Target: a pectinesterase catalytic domain-containing protein from a marine sediment metagenome.

Target sequence: MPMGFGAVAKKVIATKVVAADGSGDFTDIQDAINALPAGGGVVYIKEGTYTITSSIIITINNVSIIGSGASTIIDGSGFTALDAIFDVGTQNNIIFDMLYFLGNVTYATGILFTTVTDSIISNCWFDTCYEGIQA

Starting binder sequence: KMRMKFPDLRVTVEFLRRGKKDKDGKEEIVSLDIILENRDGEVETFDFRKELSPDDNLTYEDVMKEFAEELLKEVKGYDDIKVYND

Here is the predicted structure of the unmutated complex.
């Protein structure tokens, strides 16, 4: 019995796909978020390392950011001023799932909420962050 | 502001604010649920829930501050979990 099928195989129905190797709709996470319809959607981020030097801004409600687990690495180690890898602001109904945040103990918070409502962080890692979650 | 550090843990956190306010008042269920798993598969959970009615004179922000204070007390025995409420 293959170990890959011991994990439940999720069928991800994505509105936009981000892939570092160019196999998706975008290579830049912010571009994918910006391309979502006004009512929200799903950004699926394929395995890979995504280097971030400034915040990714959640600009609308009802957004799901879904990775492939520890193999989807959001690398904020290069921040040079204290900021967040994801800045949710006051958006509602936001999901982060299966993401590995590689931060910077001086400069990079994983996820920042200005006002959090009806939001879920699920199966995420916060490695070497200034803070993992600020809410 | 609640600030949370979870080094080397798999993190699940759910912030819920649900319920429907009636025409002249507000009734809400506010909850914070945290599930943390280490590399050995050991799991810790923290769950907080409060029902608000129009007579409680408490805001969502008041309840979240209360949850943060309780969480801070509960995690004091854990080396890997840091919570701040400022």
């Amino acid at each position: 019995m293959p170990m890959g099928f011991g994990a439940v195989a999720k069928k991800v129905i994505a509105t936009k796909v981000v892939a570092a190797d160019g196999s998706g709709d975008f290579t830049d996470i912010q571009d994918a978020i910006n391309a979502l319809p006004a009512g929200g959607g799903v950004v699926y981020i394929k395995e890979g390392t995504y280097t971030i030097t400034s915040s990714i801004i959640i600009t609308i409600n009802n957004v799901s950011i879904i990775g492939s687990g520890a193999s989807t690495i959001i690398d904020g180690s290069g921040f040079t001023a204290l900021d967040a890898i994801f800045d949710v602001g006051t958006q509602n109904n936001i999901i982060f799932d299966m993401l590995y945040f590689l931060g910077n103990v001086t400069y990079a918070t994983g996820i920042l909420f200005t006002t959090v409502t009806d939001s879920i962080i699920s199966n995420c890692w916060f490695d070497t962050c200034y803070e993992g979650i600020q809410a | 502001k609640m600030r949370m550090k979870f080094p080397d843990l798999r993190v699940t956190v759910e912030f819920l604010r649900r319920g429907k306010k009636d025409k002249d008042g507000k009734e809400e269920i506010v909850s914070l649920d945290i599930i943390l798993e280490n590399r050995d598969g050991e799991v810790e959970t923290f769950d907080f829930r409060k029902e608000l009615s129009p007579d409680d004179n408490l805001t969502y922000e008041d309840v979240m501050k209360e949850f943060a204070e309780e969480l801070l007390k509960e995690v004091k025995g854990y080396d890997d979990i840091k919570v701040y409420n400022d």

All structures and changes in binding described here are computed predictions, not measurements.

## Round 1

After F6Y, L9I and F15M, how well does the binder bind?

Prediction: Probably far less well, with no reliable placement on the target. In the baseline, the starting design, Phe6 on the binder's first strand rests against target Ile133. On its second strand, Leu9 only grazes the target, while Phe15 meets target Val116 and Ala135. Adding a hydroxyl or removing a ring may disturb these nonpolar contacts.

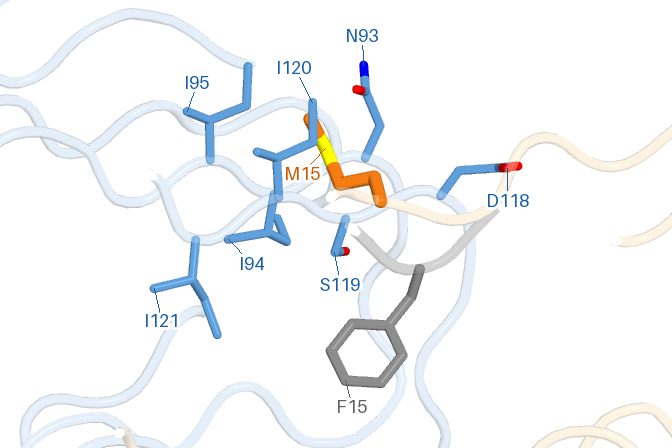
F15M overlaid on the baseline pose near target Asp118, Ser119 and Ile121, with the old side chain gray, the new orange and the target blue. Here and below, any dashes link polar atoms that lie close in one sampled model; the discussion ignores those that don't recur across predictions.

## Round 2

Does the M4H, V11L, F15W variant enhance binding?

Prediction: No, it greatly reduces binding, and its position is uncertain. Binder Met4 originally lies against target Ile133, and binder Val11 against target Phe126. Histidine is more polar than methionine, and leucine and tryptophan are larger than what they replace, so any of them might fit poorly.

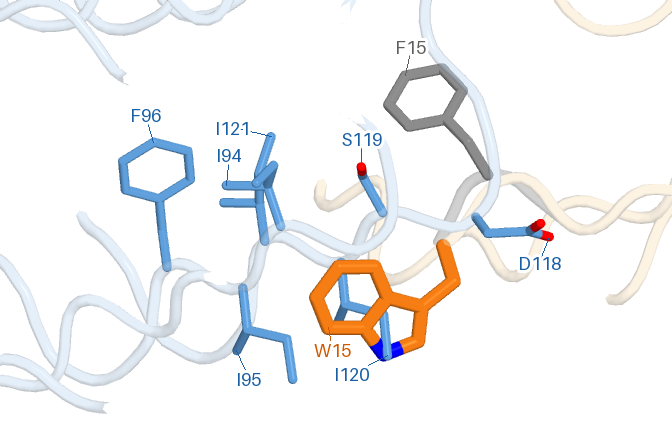
F15W overlaid on the baseline pose near target Phe96, Ser119 and Ile121.

## Round 3

How do R3N, K5A and E14R alter the interaction?

Prediction: It is greatly diminished. Binder Asn3 replaces a salt bridge to target Glu131 with a hydrogen bond, and Ala5 cannot reach the backbone of target Tyr130 as lysine does. Binder Lys1 also loses its bonds to the backbone of target Phe113 and Thr114. Arg14 keeps the contact with target Ile120, so the first strand is the likelier source of trouble.

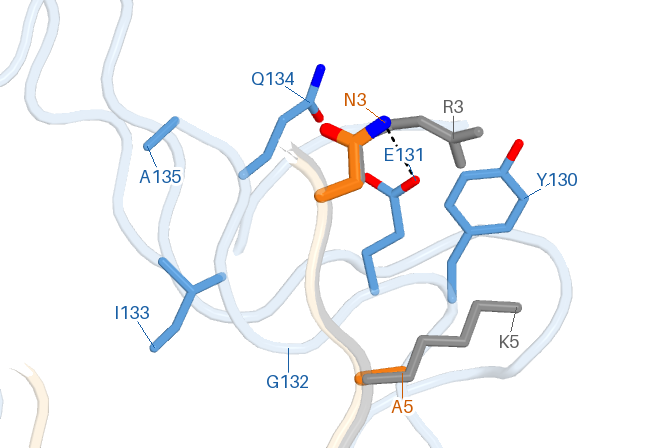
R3N and K5A beside target Tyr130, Glu131 and Gln134.

## Round 4

After E14A and Y60P, how well does the binder bind?

Prediction: Probably far less well. Binder Ala14 scarcely reaches target Ile120. On the binder's helix, Tyr60 contacts target Val116 and Thr117 and hydrogen-bonds to the Val116 backbone; proline gives all this up and may also distort the helix.

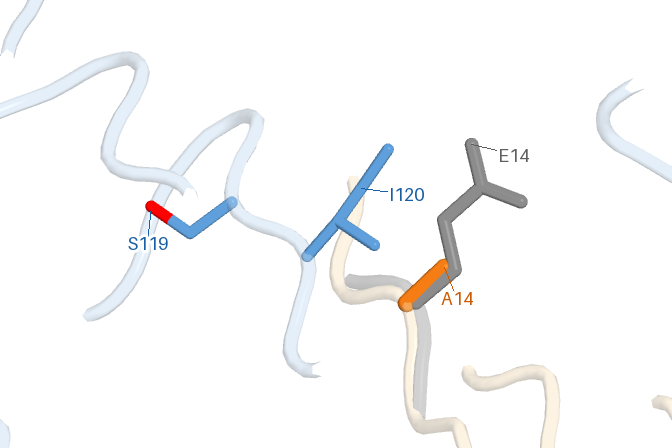
E14A beside target Ser119 and Ile120.

## Round 5

Do F6W, F15L and Y60Q enhance binding?

Prediction: No, they sharply reduce it, and no dependable complex emerges. The binder's ring against target Ile133 grows, while both aromatic residues near target Val116 are lost. Altered nonpolar packing is a plausible cause, though no single change can be blamed.

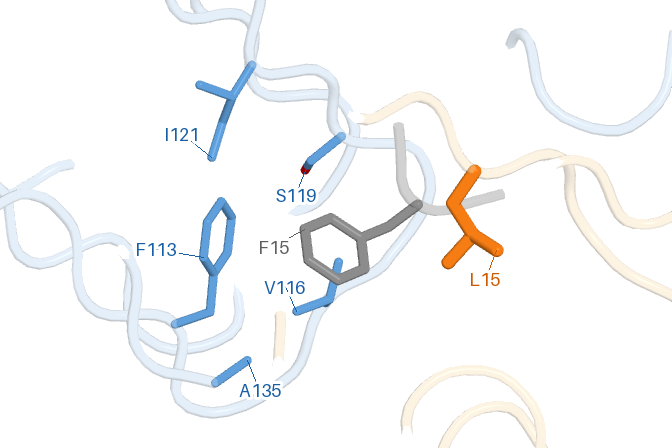
F15L near target Phe113, Val116 and Ala135.

## Round 6

How do K5F and R10T alter the interaction?

Prediction: It is diminished. Binder Phe5 still touches target Glu131, but its ring cannot hydrogen-bond to the Tyr130 backbone. Binder Thr10 stays against target Asn123 and Trp125, trading a hydrogen bond to the former for one to the latter. The uncompensated loss at position 5 may matter more.

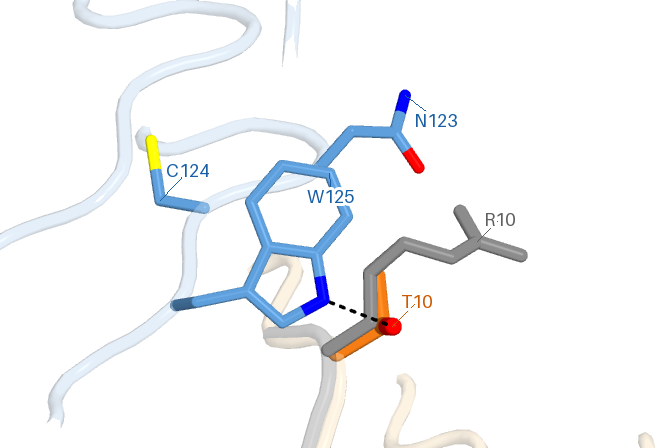
R10T beside target Asn123 and Trp125.

## Round 7

After K1E, F15L and L16T, how well does the binder bind?

Prediction: Probably far less well, with no trustworthy placement. Glutamate's side chain cannot donate the hydrogen bonds that binder Lys1 offers the backbone of target Phe113 and Thr114. The Phe15 ring is removed too. Binder Leu16 only brushes target Asp118, so it has little contact to lose.

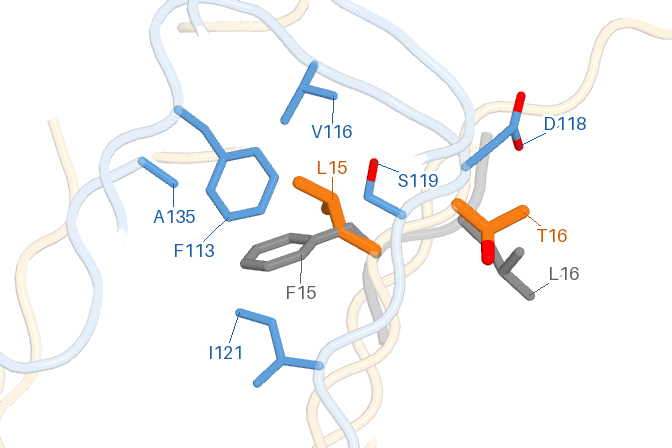
F15L and L16T near target Val116, Asp118 and Ile121.

## Round 8

Do R10K, E14R and R18E enhance binding?

Prediction: Yes, they enhance it, and all three enter the baseline. Binder Lys10 stays against target Asn123 and Trp125, though without arginine's hydrogen bond. Arg14 still meets target Ile120, now joined by binder Leu16, while position 18 has no lasting contact before or after. Binder Tyr60 loses its bond to the target Val116 backbone. The added nonpolar contact may help, but the contacts do not clearly explain the gain.

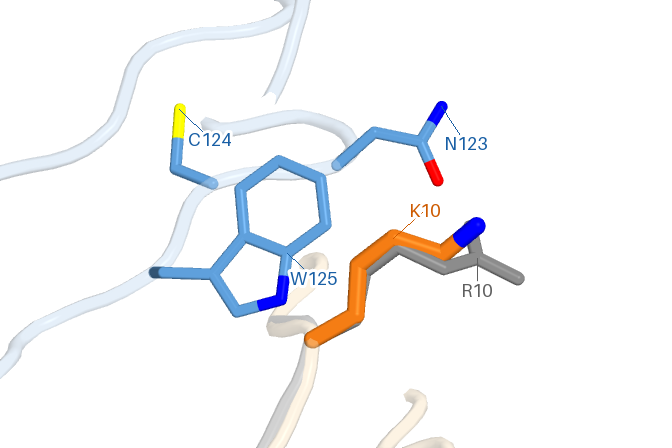
R10K beside target Asn123 and Trp125.

## Round 9

How do V11P and Y60A alter the interaction?

Prediction: It is greatly diminished, and the binding arrangement is unresolved. Binder Val11 pairs backbone to backbone with target Asn123 and Cys124. Proline lacks an amide hydrogen and probably disrupts that pairing, while Ala60 removes the ring that lies against target Val116.

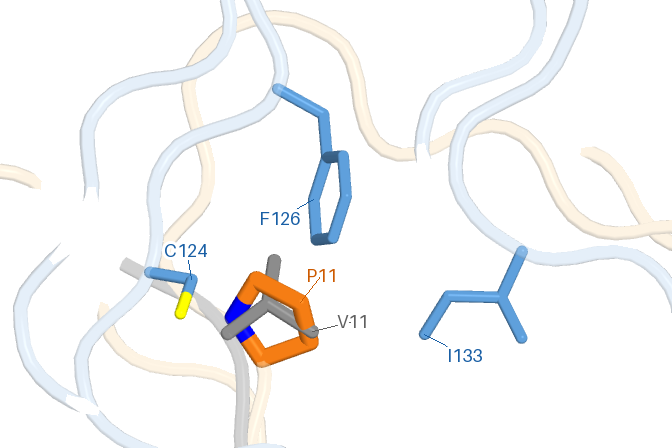
V11P near target Cys124, Phe126 and Ile133.

## Round 10

After V13N and R14Q, how well does the binder bind?

Prediction: Probably far less well, and in a different orientation. Binder Val13 pairs with the backbone of target Ile121 and touches Ile133, whereas Asn13 ends up grazing target Ile66 and Asp97. Binder Gln14 loses target Ile120. A polar amide may be unwelcome in the nonpolar surroundings of position 13.

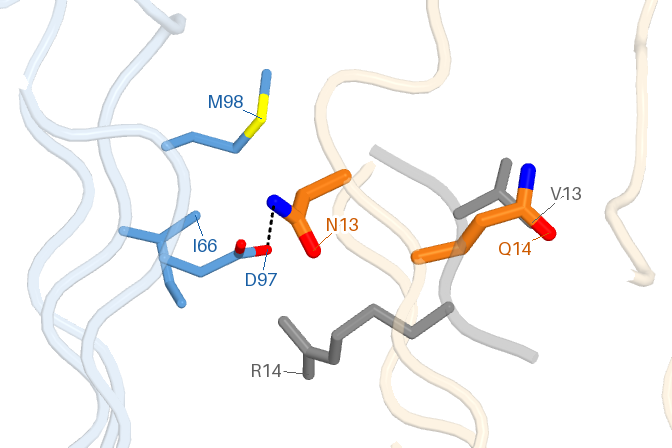
V13N and R14Q near target Ile66, Asp97 and Met98, with the old binder overlaid on the new pose.

## Round 11

Do M2I and R3T enhance binding?

Prediction: No, they greatly reduce it, although binder Tyr60 regains its bond to target Val116. Binder Ile2 preserves backbone pairing with target Ala135. Thr3 still touches target Glu131 but loses the salt bridge and the contact with Gln134, suggesting that it is too short for this polar pair.

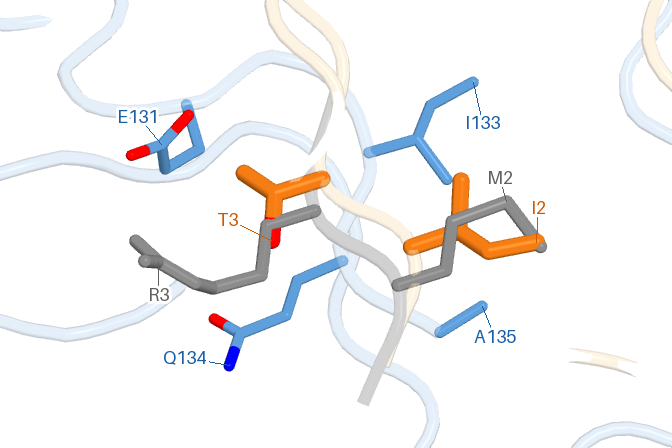
R3T and M2I beside target Glu131, Gln134 and Ala135.

## Round 12

How do K10L, R14K and F15Y alter the interaction?

Prediction: It is greatly diminished, with no credible docking position. The binder loses a charge beside target Asn123 and Trp125, keeps one beside Ile120, and adds a hydroxyl to the ring facing Val116 and Ala135. That hydroxyl could be costly to bury, though its effect is not isolated.

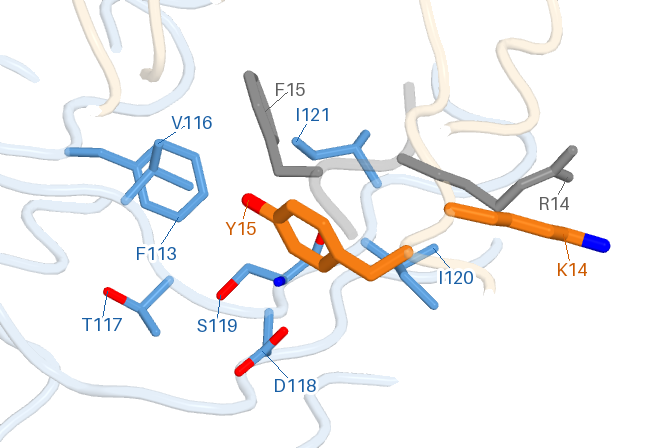
F15Y and R14K overlaid on the baseline pose near target Val116, Ile120 and Ile121.

## Round 13

After M4L, K5R and K10R, how well does the binder bind?

Prediction: Probably less well. Binder Leu4 keeps backbone pairing with target Gly132 and Ile133, Arg5 keeps the bond to the target Tyr130 backbone, and Arg10 restores the hydrogen bond to target Asn123. These contacts do not explain the decline.

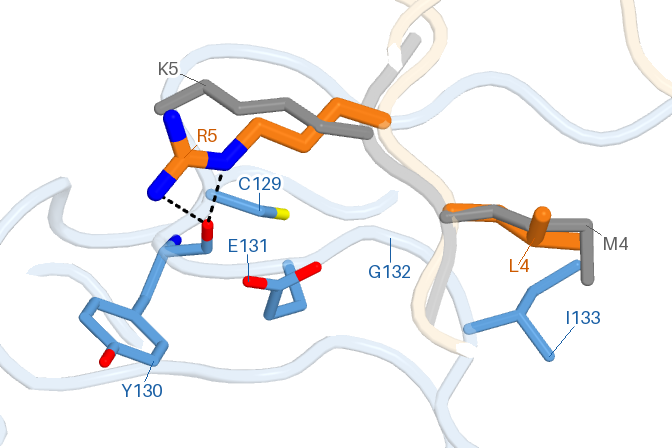
M4L and K5R beside target Tyr130, Gly132 and Ile133.

## Round 14

Do D8R and R17H enhance binding?

Prediction: Yes, they enhance it, and both join the baseline. Binder Asp8 has no stable contact, but Arg8 forms a salt bridge with target Asp127. His17 gives up the baseline's salt bridge to target Asp118 while keeping the backbone hydrogen bond. Binder Lys5 gains a bond to the target Cys129 backbone. Replacing a negative charge with a positive one near Asp127 plausibly outweighs the loss.

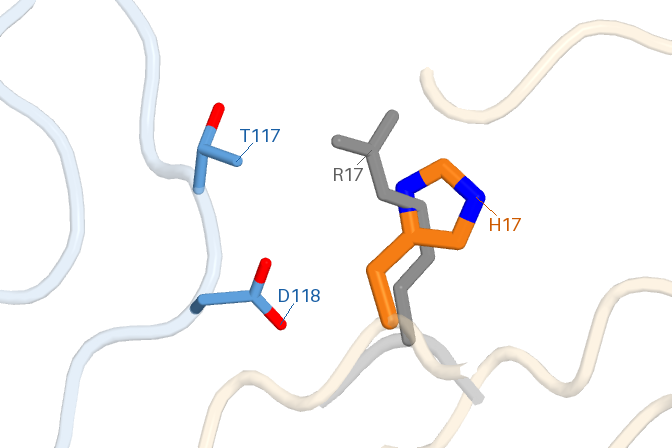
R17H beside target Thr117 and Asp118.

## Round 15

How do F6P and E69K alter the interaction?

Prediction: It is greatly diminished, and the binder cannot be placed with confidence. Proline removes the binder's ring from target Ile133 and constrains the end of the first strand. Glu69, on the binder's helix, makes no persistent target contact, so F6P is the stronger suspect.

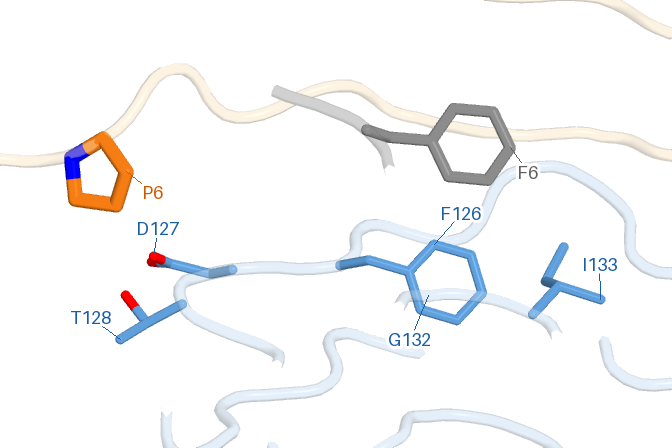
F6P overlaid on the baseline pose near target Phe126, Gly132 and Ile133.

## Round 16

After R3H, P7D and V13A, how well does the binder bind?

Prediction: Probably better, and all three are kept. Binder His3 exchanges the salt bridge for hydrogen bonds to target Glu131 and Gln134. Ala13 retains its backbone pairing and rests against target Ile121 instead of Ile133. Loop residue Asp7, like proline, only skims target Phe126, but binder Arg8 and Leu9 now pair with that residue's backbone, and Phe6 gains contact with target Gly132. Removing proline may let the strand pairing extend, although the three changes cannot be separated.

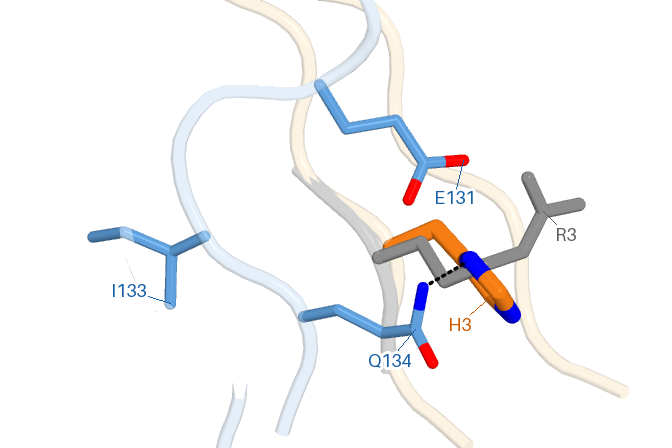
R3H beside target Glu131, Ile133 and Gln134.

## What the predictions favor

The best design carries R3H, P7D, D8R, R10K, V13A, E14R, R17H and R18E. It is predicted to bind far better than the starting design, with a confidently modelled interface.

Final binder sequence: KMHMKFDRLKVTARFLHEGKKDKDGKEEIVSLDIILENRDGEVETFDFRKELSPDDNLTYEDVMKEFAEELLKEVKGYDDIKVYND

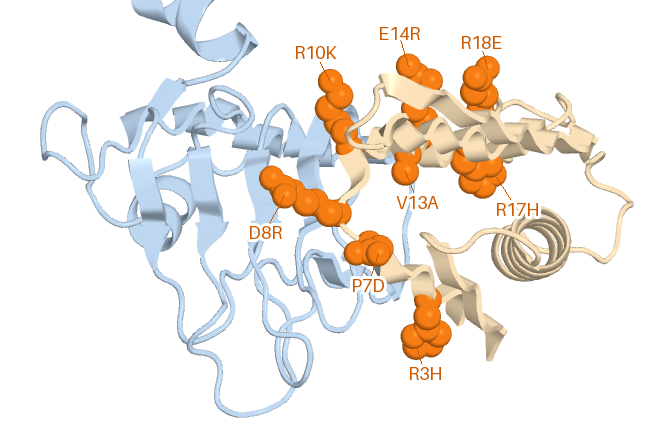
The final complex, with the target pale blue, the binder pale orange and side chains that differ from the start as orange spheres.

The predictions favor two binder strands that pair with the target's backbone, the first along Gly132 to Ala135 and the second along Asp118 to Phe126. Binder Met4, Phe6, Val11 and Phe15 cover the target's nonpolar Ile133, Phe126, Val116 and Ala135, with Tyr60 also against Val116. Every variant replacing one of these fares worse, though always alongside other changes. Binder position 13 suits a small nonpolar residue, and position 14 a side chain long enough to reach target Ile120.

Among the binder's polar residues, the predictions favor lysines at 1 and 5 to bond with the target's backbone, histidine at 3 for target Glu131 and Gln134, arginine at 8 for target Asp127, and lysine at 10 against target Asn123 and Trp125. They argue against proline in the pairing strands or at position 60, asparagine at 13, and even conservative replacements of Phe6 or Phe15.